The target is a 4Fe-4S cluster-binding domain-containing protein from Selenomonas.

Target sequence: MSILVPLVSSGITMNEIPGRIAVYFELGNCTQGCPGCHSPHLSEQQVLAITPLEELEGIAETQATKGANAIVLMGGTTNGISKRDLIELLRRLSSILPVCLYSGSDDEEYDKDIARAASISWLKTGSYQKERGGLDNPRTNQRFYEVEEYICMDKSDTYLCVRTRFHDRTYLFQDNQKGDT

Starting Fv, numbered sequentially along its heavy (H:) and light (L:) chains: VH: EVQLQESGPSLVKPSQTLSLTCSVTGDSISLYYWSWIRKFPGNKLEYMGYIDDDGTTYYHPSLKSRISITRDTSKNQYYLQLNSVTTEDTATYYCASNQPKVWGAGTTVTVSS VL: DIVLTQSPATLSVTPGDSVSLSCRASQSVYGGAHWYQQKSHESPRLLIKYANQRLSGIPSRFSGSGSGTDFTLSINSVETEDFGMYFCQQGRYDPPTFGGGTKLEIK

Folding the sequences together gives this model.
Amino acid sequence: MSILVPLVSSGITMNEIPGRIAVYFELGNCTQGCPGCHSPHLSEQQVLAITPLEELEGIAETQATKGANAIVLMGGTTNGISKRDLIELLRRLSSILPVCLYSGSDDEEYDKDIARAASISWLKTGSYQKERGGLDNPRTNQRFYEVEEYICMDKSDTYLCVRTRFHDRTYLFQDNQKGDT
Amino acid sequence: EVQLQESGPSLVKPSQTLSLTCSVTGDSISLYYWSWIRKFPGNKLEYMGYIDDDGTTYYHPSLKSRISITRDTSKNQYYLQLNSVTTEDTATYYCASNQPKVWGAGTTVTVSS
Amino acid sequence: DIVLTQSPATLSVTPGDSVSLSCRASQSVYGGAHWYQQKSHESPRLLIKYANQRLSGIPSRFSGSGSGTDFTLSINSVETEDFGMYFCQQGRYDPPTFGGGTKLEIK
């Protein structure tokens, strides 16, 4: 009945979602095996706690009462978790606070489909490539998106559409002047 | 752009099966969760259930014994069946995208002898 | 099931008035409360998610506040197109549930 999550660690971060105090959940058992990966223990058998989703929910609920205003899931697309279970995991966490997915996948359309299906608010895409670095590197292959639901109405005032837009906000992680304002 | 349109009978007799179709345009039904929601006389809304992107369903516990949600991805349609209806099932039925929250126009179904 | 209690049941106002609609949950839903508008003969539309995040395209006269069990939708300077039903909804716990609604009507 419960989704089991290969949890490495959890805590609070201010760095993964610009302007937010987020509860993070870092997942293990990464199957990607990226050369030069900064988190190689996530692709190895050094993990950790197979944790029921209800425990993650409890952690997020507790931190929400203490002022957290977002959740970030670090992993999920390269961790042996089925697409179905990942969408359900993200949906259940999204019932508590708005959610960000940090994917290590290069299949950006797969990641965007998950983001739409789970109605998450932010999406990071892209595998770690040593020669390109992470989000703070100007040459990065990674992207950080803000996910916007947009209502478009025709001239007859009926609901004709809702669109999901992925706004590239990667620039927020680059340029040391971010904190000046 | 996603658009949803309900179709089906407006009148159903007690003990029969209510069958509704939701036709989706603008996006593939393989991408999102697709829901049925109904509004009773008196403006009470009830979430009935959904079918997700891989065909897995969730049903409201009070309806689980008599509800079925199915889909046909080749027609880009999903369906509601509600068995053994009573006059208490009289409502406006909406199909809706779970994410984003786009609703169809609604179809009013009366259950009456 | 989580019960959402909306008050008042009816608000009769003149265009230009400012109003507040209340939604109270039977237990904490944290940030997981949302607001819908339904005008006569129309489908519901989502106005605000996560208590206070207005969707793109929703007029700025709509705002939301609250967390946990108590939530408020505010409409600053009601316009004639705003009359209709307003529902809060929680999605934190299964089954998702809606409040009983507040009818906003012309005085």
């Amino acid at each position: 009945m419960s989704i089991l999550v290969p949890l490495v660690s959890s805590g609070i971060t201010m760095n993964e979602i610009p302007g937010r105090i987020a509860v993070y959940f870092e997942l293990g058992n990464c199957t990607q095996g990226c050369p030069g990966c900064h988190s190689p223990h996530l692709s190895e058998q050094q993990v950790l706690a197979i944790t029921p989703l209800e425990e993650l929910e409890g952690i997020a609920e507790t931190q929400a009462t203490k002022g957290a205003n977002a959740i970030v899931l670090m992993g999920g697309t390269t961790n042996g978790i089925s697409k179905r279970d990942l969408i359900e995991l993200l949906r259940r966490l999204s019932s508590i606070l708005p959610v960000c997915l940090y994917s290590g996948s290069d299949d950006e359309e797969y990641d965007k489909d998950i983001a739409r299906a789970a109605s998450i608010s932010w999406l990071k895409t892209g595998s770690y490539q040593k020669e390109r670095g992470g989000l703070d590197n100007p040459r990065t292959n990674q992207r950080f998106y803000e996910v916007e639901e947009y209502i478009c109405m025709d001239k007859s005032d009926t609901y004709l559409c809702v669109r999901t837009r992925f706004h590239d906000r990667t620039y927020l992680f680059q340029d040391n002047q971010k904190g000046d304002t | 752009e996603v658009q949803l349109q309900e179709s089906g009978p407006s009148l159903v007799k007690p003990s029969q099966t209510l069958s509704l179709t939701c036709s989706v345009t603008g996006d593939s039904i393989s991408l999102y969760y697709w829901s049925w929601i109904r509004k009773f006389p008196g403006n009470k809304l009830e979430y009935m259930g959904y079918i997700d992107d891989d065909g897995t369903t969730y049903y409201h516990p009070s309806l689980k014994s008599r509800i079925s949600i199915t889909r046909d991805t080749s027609k880009n349609q999903y369906y509601l069946q509600l068995n053994s209806v009573t006059t208490e099932d009289t409502a406006t039925y909406y199909c809706a995208s779970n994410q984003p929250k786009v609703w169809g126009a609604g179809t009013t179904v009366t259950v009456s002898s | 099931d989580i019960v959402l209690t909306q008050s008042p049941a009816t608000l009769s106002v003149t265009p230009g008035d400012s109003v507040s609609l209340s939604c109270r949950a039977s237990q904490s839903v944290y940030g997981g409360a949302h607001w819908y508008q339904q005008k006569s003969h129309e489908s519901p539309r989502l106005l605000i998610k996560y208590a206070n995040q207005r969707l793109s395209g929703i007029p700025s006269r709509f705002s939301g506040s609250g967390s946990g069990t108590d939530f408020t939708l505010s409409i600053n300077s009601v316009e004639t197109e705003d009359f209709g039903m307003y529902f809060c909804q929680q999605g934190r716990y299964d089954p998702p549930t809606f409040g009983g609604g507040t009818k906003l009507e012309i005085k």

Every structure and effect on binding described here is computed, not measured.

The first step is L:G31R in CDR-L1, where the glycine forms a backbone hydrogen bond with target Ile96. Consider this edit, which tends to improve predicted binding greatly. The pose shifts: the backbone bond moves to target Ser95, and H:Lys101 reaches target Arg116 and Val162. The gain probably reflects this reseating more than any contact of the arginine side chain. This design becomes the template.

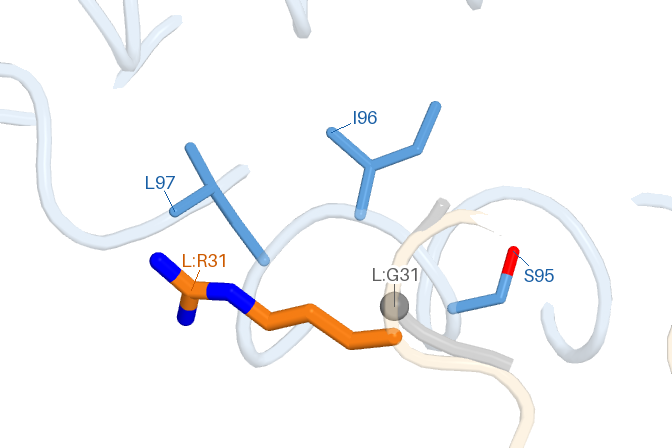
L:G31R near target Ser95, Ile96 and Leu97, with the old binder laid onto the new pose (old side chain gray, new orange, target blue). These views use one predicted model apiece and draw its polar contacts as dashes; a bond that most other predictions lack is treated as absent in the text.

H:N98V replaces a CDR-H3 asparagine that grazes target Arg116 and Ala117. What is modeled here appears to impair binding severely. No reliable pose emerges, so contacts offer no explanation, although a branched valine may distort the loop.

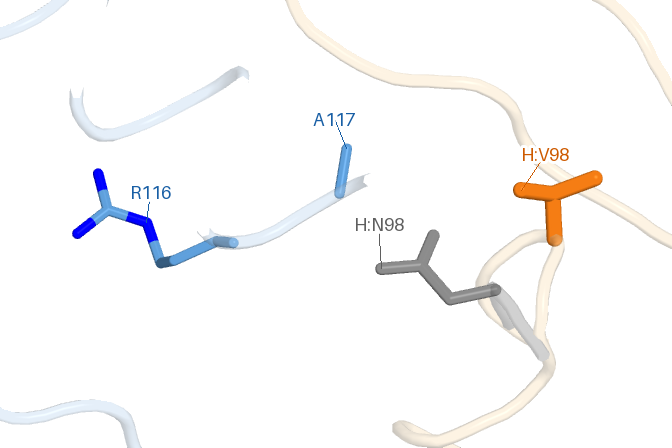
H:N98V with target Arg116 and Ala117.

In H:S30K + L:G32N + L:Y50L, the outgoing serine rests against target Arg116, the glycine skims Ser95, and the tyrosine covers Ser94 and Ser95. The predicted classification is strongly affinity-reducing. The variant cannot be placed with confidence. Crowding or lost packing near target Ser95 is plausible, but no single edit can be blamed.

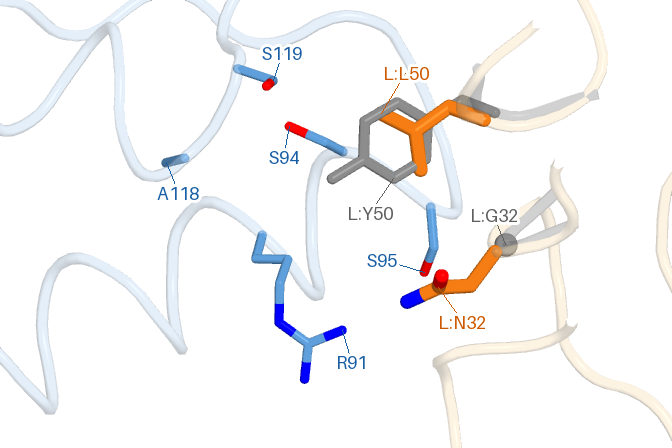
L:Y50L + L:G32N laid onto the earlier pose, near target Ser94, Ser95 and Ser119.

Next is H:D54N + L:Y30R + L:Y50H. The aspartate hardly reaches target Arg84, while L:Tyr30 lies against target Glu61 and Ile96, and L:Tyr50 against Ser94 and Ser95. Consider this trio, which tends to worsen modeled binding sharply. L:Arg30 gains a salt bridge to target Glu61, but L:His50 loses Ser95 and L:Lys49 loses its hydrogen bond to Ser119. Such losses may outweigh the new charge pair.

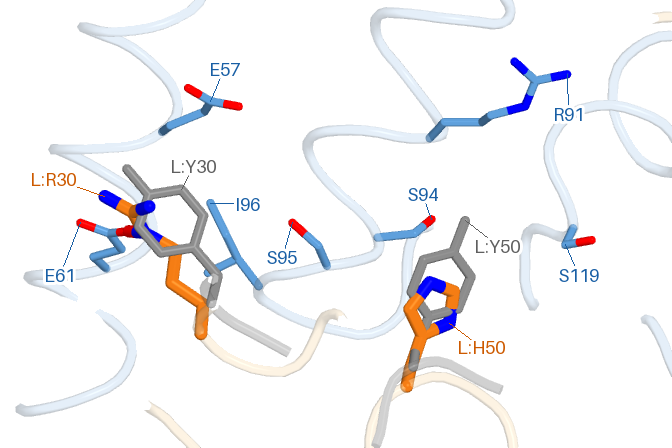
L:Y30R + L:Y50H with target Glu61, Ser94, Ser95 and Ile96.

H:Y33W + L:Y50R + L:R92Y replaces a tyrosine on target Ile87, the tyrosine on Ser94 and Ser95, and an arginine paired with Glu57 but close to the target's own Arg92. As modeled, the combination appears to weaken binding greatly. It yields no dependable pose, leaving the three contributions unresolved.

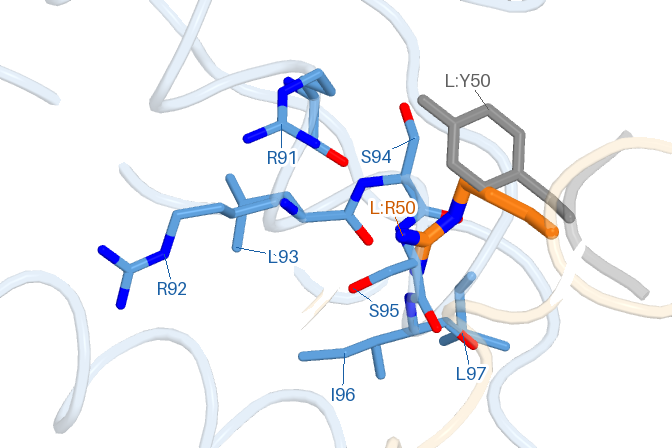
L:Y50R laid onto the earlier pose, beside target residues Arg91 to Leu97.

L:Y30W enlarges the CDR-L1 ring that contacts target Glu61 and Ile96. This mutant is predicted to be strongly affinity-reducing. Tryptophan adds packing on target Glu57 and a hydrogen bond to Glu61, yet distant links to Arg163, Ile87 and Ser119 disappear. Accommodating the larger ring may tilt the whole binder.

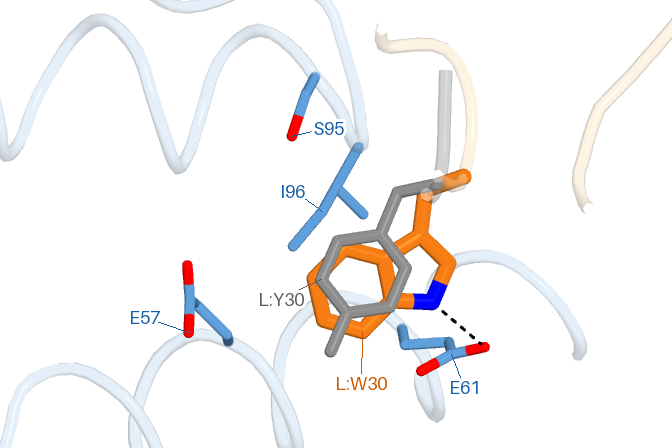
L:Y30W with target Glu57, Glu61, Ser95 and Ile96.

H:I29Y + L:R31Y + L:R92K changes residues that meet target Asp113, the Ser95 backbone and Glu57, respectively. Consider this set, which tends to make predicted binding much worse. All three contacts survive, and the tyrosines add packing on target Arg116 and Ile96, so the contacts do not explain the decline.

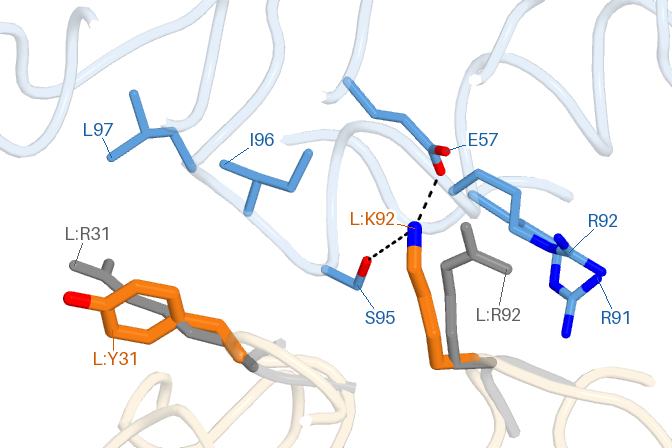
L:R92K + L:R31Y with target Glu57, Arg92, Ser95 and Ile96.

In H:D54E + H:N98M + L:R92Y, the old heavy-chain residues only brush the target, at Arg84 and at Arg116 and Ala117. L:Arg92, in CDR-L3, bridges to target Glu57 alongside target Arg92. What is modeled in this case appears to enhance binding. L:Tyr92 hydrogen-bonds to target Glu57 and packs against Glu57, Arg92 and Ser95. H:Met98 meets target Arg91, while H:Glu54 has no stable partner. Keeping a bond to Glu57 without charge repulsion probably helps, though this step alone cannot apportion credit. All three edits enter the template.

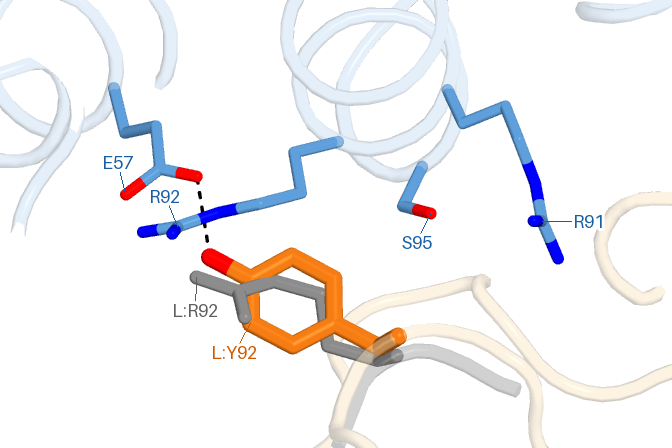
L:R92Y with target Glu57, Arg91, Arg92 and Ser95.

L:S56N alters a CDR-L2 serine lying along a target strand, where it hydrogen-bonds to Glu148, touches Tyr150 and pairs its backbone with Glu149 and Ile151. The computed classification is strongly affinity-reducing. Asparagine retains these contacts, and only the distant packing of H:Tyr50 on target Arg84 is lost. The cause is unclear.

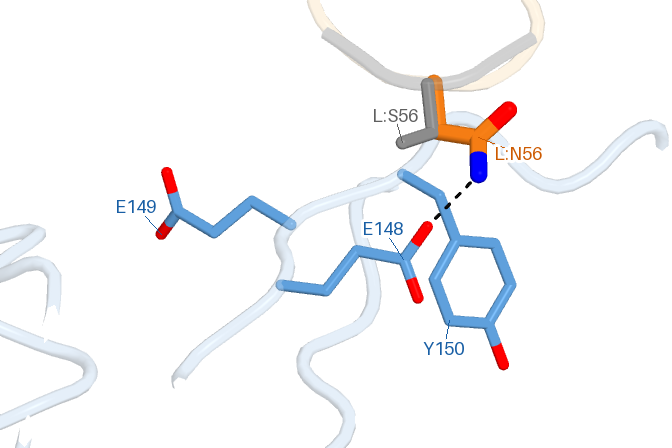
L:S56N with target Glu148, Glu149 and Tyr150.

L:Y30E + L:G91S + L:Y92N replaces the tyrosines on target Glu61 and Glu57, plus a glycine whose backbone bonds to target Arg91. Consider these edits, which together tend to worsen predicted binding greatly. No trustworthy pose results. Two rings are gone, and L:Glu30 would probably repel target Glu61.

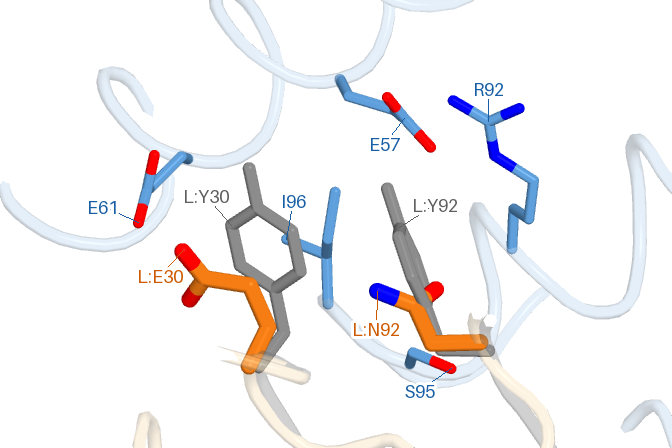
L:Y92N + L:Y30E laid onto the earlier pose, near target Glu57, Glu61 and Arg92.

H:Y32F removes the hydroxyl from a CDR-H1 ring in faint contact with target Asp113 and Arg116. The modeled change appears to leave binding essentially unaffected. Phenylalanine settles more closely against both residues, suggesting that the hydroxyl is dispensable. The template keeps tyrosine.

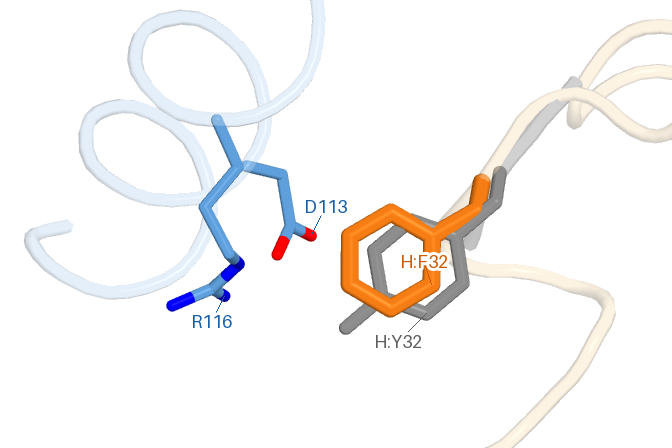
H:Y32F with target Asp113 and Arg116.

H:Y32F + H:T56Y + L:Y30K joins that edit to changes at a threonine just reaching target Arg84 and a tyrosine touching Glu61, Ser95 and Ile96. The mutant is predicted to be roughly affinity-neutral. L:Lys30 forms a salt bridge with target Glu61, H:Phe32 meets Lys83, and H:Tyr56 stays peripheral. H:Tyr50 loses its packing on target Arg84, perhaps offsetting the gains. The template is unchanged.

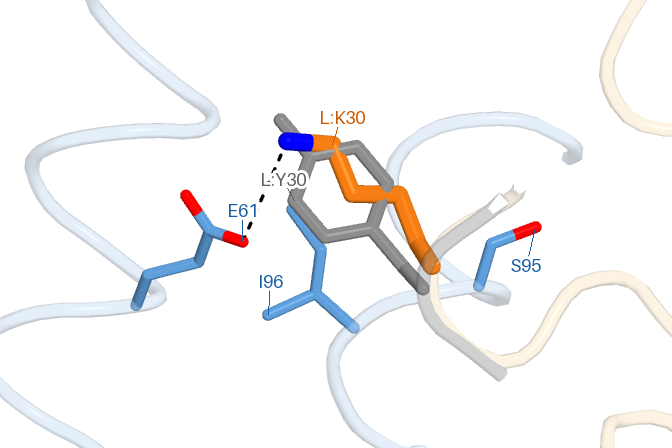
L:Y30K with target Glu61, Ser95 and Ile96.

H:M98D puts a short acid in place of the methionine resting on target Arg91. Consider this edit, which tends to weaken computed binding drastically. The pose becomes uncertain. In this template, aspartate may give up packing without finding a good partner for its charge.

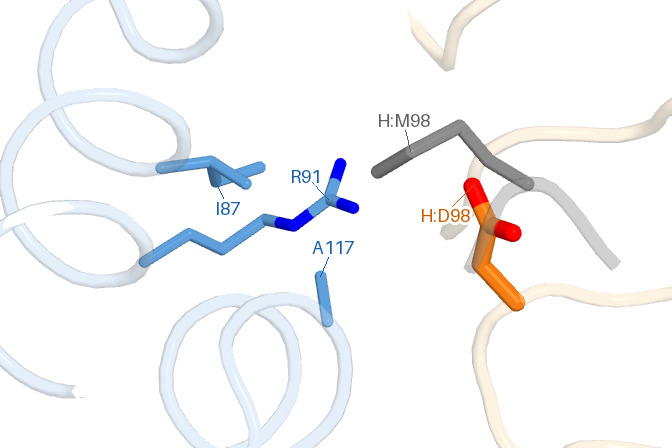
H:M98D laid onto the earlier pose, near target Ile87, Arg91 and Ala117.

L:Y92R reverts the tyrosine that engages target Glu57, Arg92 and Ser95. What is modeled here appears to impair binding greatly. The salt bridge to Glu57 returns, but so does the like charge beside target Arg92, and the ring's packing vanishes. This isolated reversal supports L:Tyr92 as a contributor to the earlier gain.

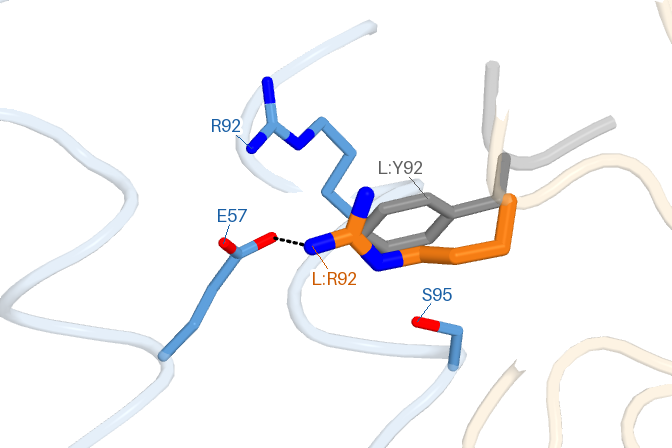
L:Y92R with target Glu57, Arg92 and Ser95.

H:Y32F + H:M98D + L:Y30K replaces the ring near target Asp113 and Arg116, the methionine on Arg91, and the ring on Glu61, Ser95 and Ile96. The predicted classification is affinity-enhancing. H:Phe32 now lies against target Lys83, Arg84 and Ile87, and L:Lys30 pairs with Glu61. H:Asp98 makes only glancing contact, while H:Tyr33 moves onto target Arg91 and hydrogen-bonds to Glu88. These edits brought no gain in their earlier settings, so they seem to depend on one another, perhaps through repacking of CDR-H1. All three join the template.

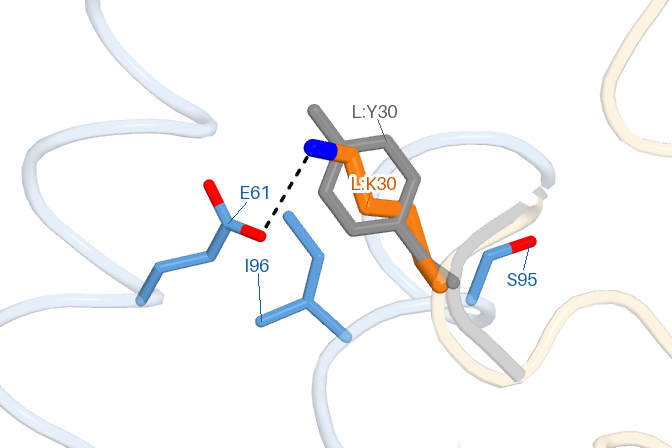
L:Y30K beside target Glu61, Ser95 and Ile96.

L:K30H + L:R31Y + L:L55N replaces the lysine paired with target Glu61, the arginine on Ser95, and a leucine nestled against Glu149, Ile151 and Val162. Consider this combination, which tends to worsen predicted binding greatly. No convincing pose is found. Losing both a salt bridge and a hydrophobic contact is a likely cause, though the edits are not separated.

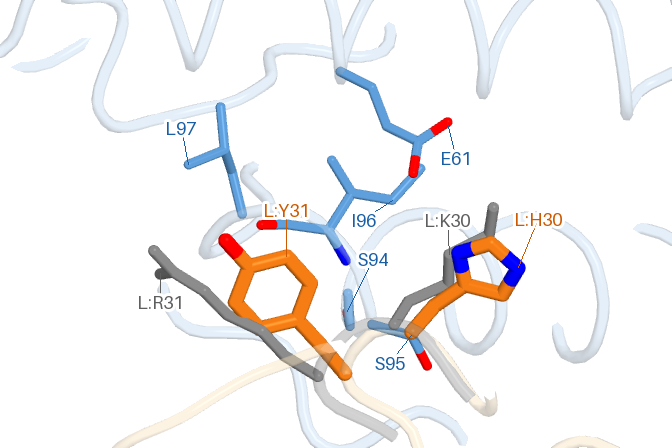
L:R31Y + L:K30H laid onto the earlier pose, near target Glu61, Ser95 and Ile96.

The best design is the template from step fifteen, which is predicted to bind far better than the start and has a confidently modeled interface. Relative to the start, it carries H:Y32F + H:D54E + H:N98D + L:Y30K + L:G31R + L:R92Y.

Final sequence: VH: EVQLQESGPSLVKPSQTLSLTCSVTGDSISLFYWSWIRKFPGNKLEYMGYIDDEGTTYYHPSLKSRISITRDTSKNQYYLQLNSVTTEDTATYYCASDQPKVWGAGTTVTVSS VL: DIVLTQSPATLSVTPGDSVSLSCRASQSVKRGAHWYQQKSHESPRLLIKYANQRLSGIPSRFSGSGSGTDFTLSINSVETEDFGMYFCQQGYYDPPTFGGGTKLEIK

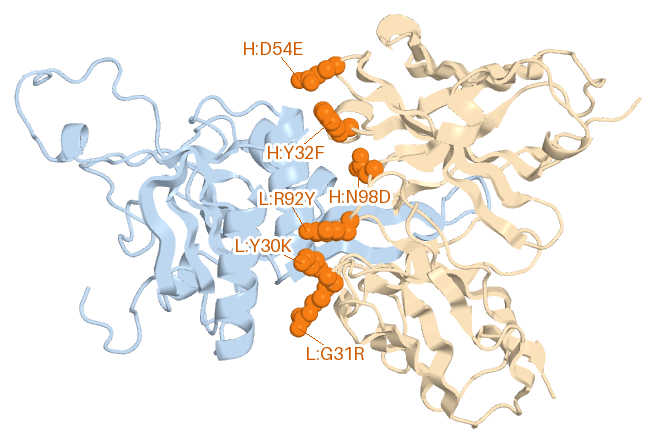
The final complex, with the target pale blue, the binder pale orange and side chains that differ from the start as orange spheres.

Against this target, the predictions favor a light chain seated on target Ser95, with the clearest single-edit support for L:Arg31 and L:Tyr92. The neutral, hydrogen-bonding tyrosine suits the adjacent opposite charges of target Glu57 and Arg92. Lysine at L:30 complements target Glu61, although that salt bridge does not guarantee a gain. In CDR-L2, the favored design keeps aromatic L:Tyr50 on target Ser94 and Ser95, with hydrophobic L:Leu55 and small L:Ser56 along the strand from Glu148 to Ile151. L:Lys49 and H:Lys101 both pair with target Glu149. The heavy chain sets rings at H:32 and H:33 against the target helix spanning Lys83 to Arg91, and acids at H:52 and H:53 against its Arg84 and Lys83.

The predictions disfavor a positive charge at L:92, tryptophan at L:30, asparagine at L:56 and valine at H:98, as well as every tested combination that replaces L:Tyr50 or L:Arg31. Aspartate at H:98 is favored only alongside H:Phe32 and L:Lys30, so an edit is best judged in its sequence context and across the whole interface.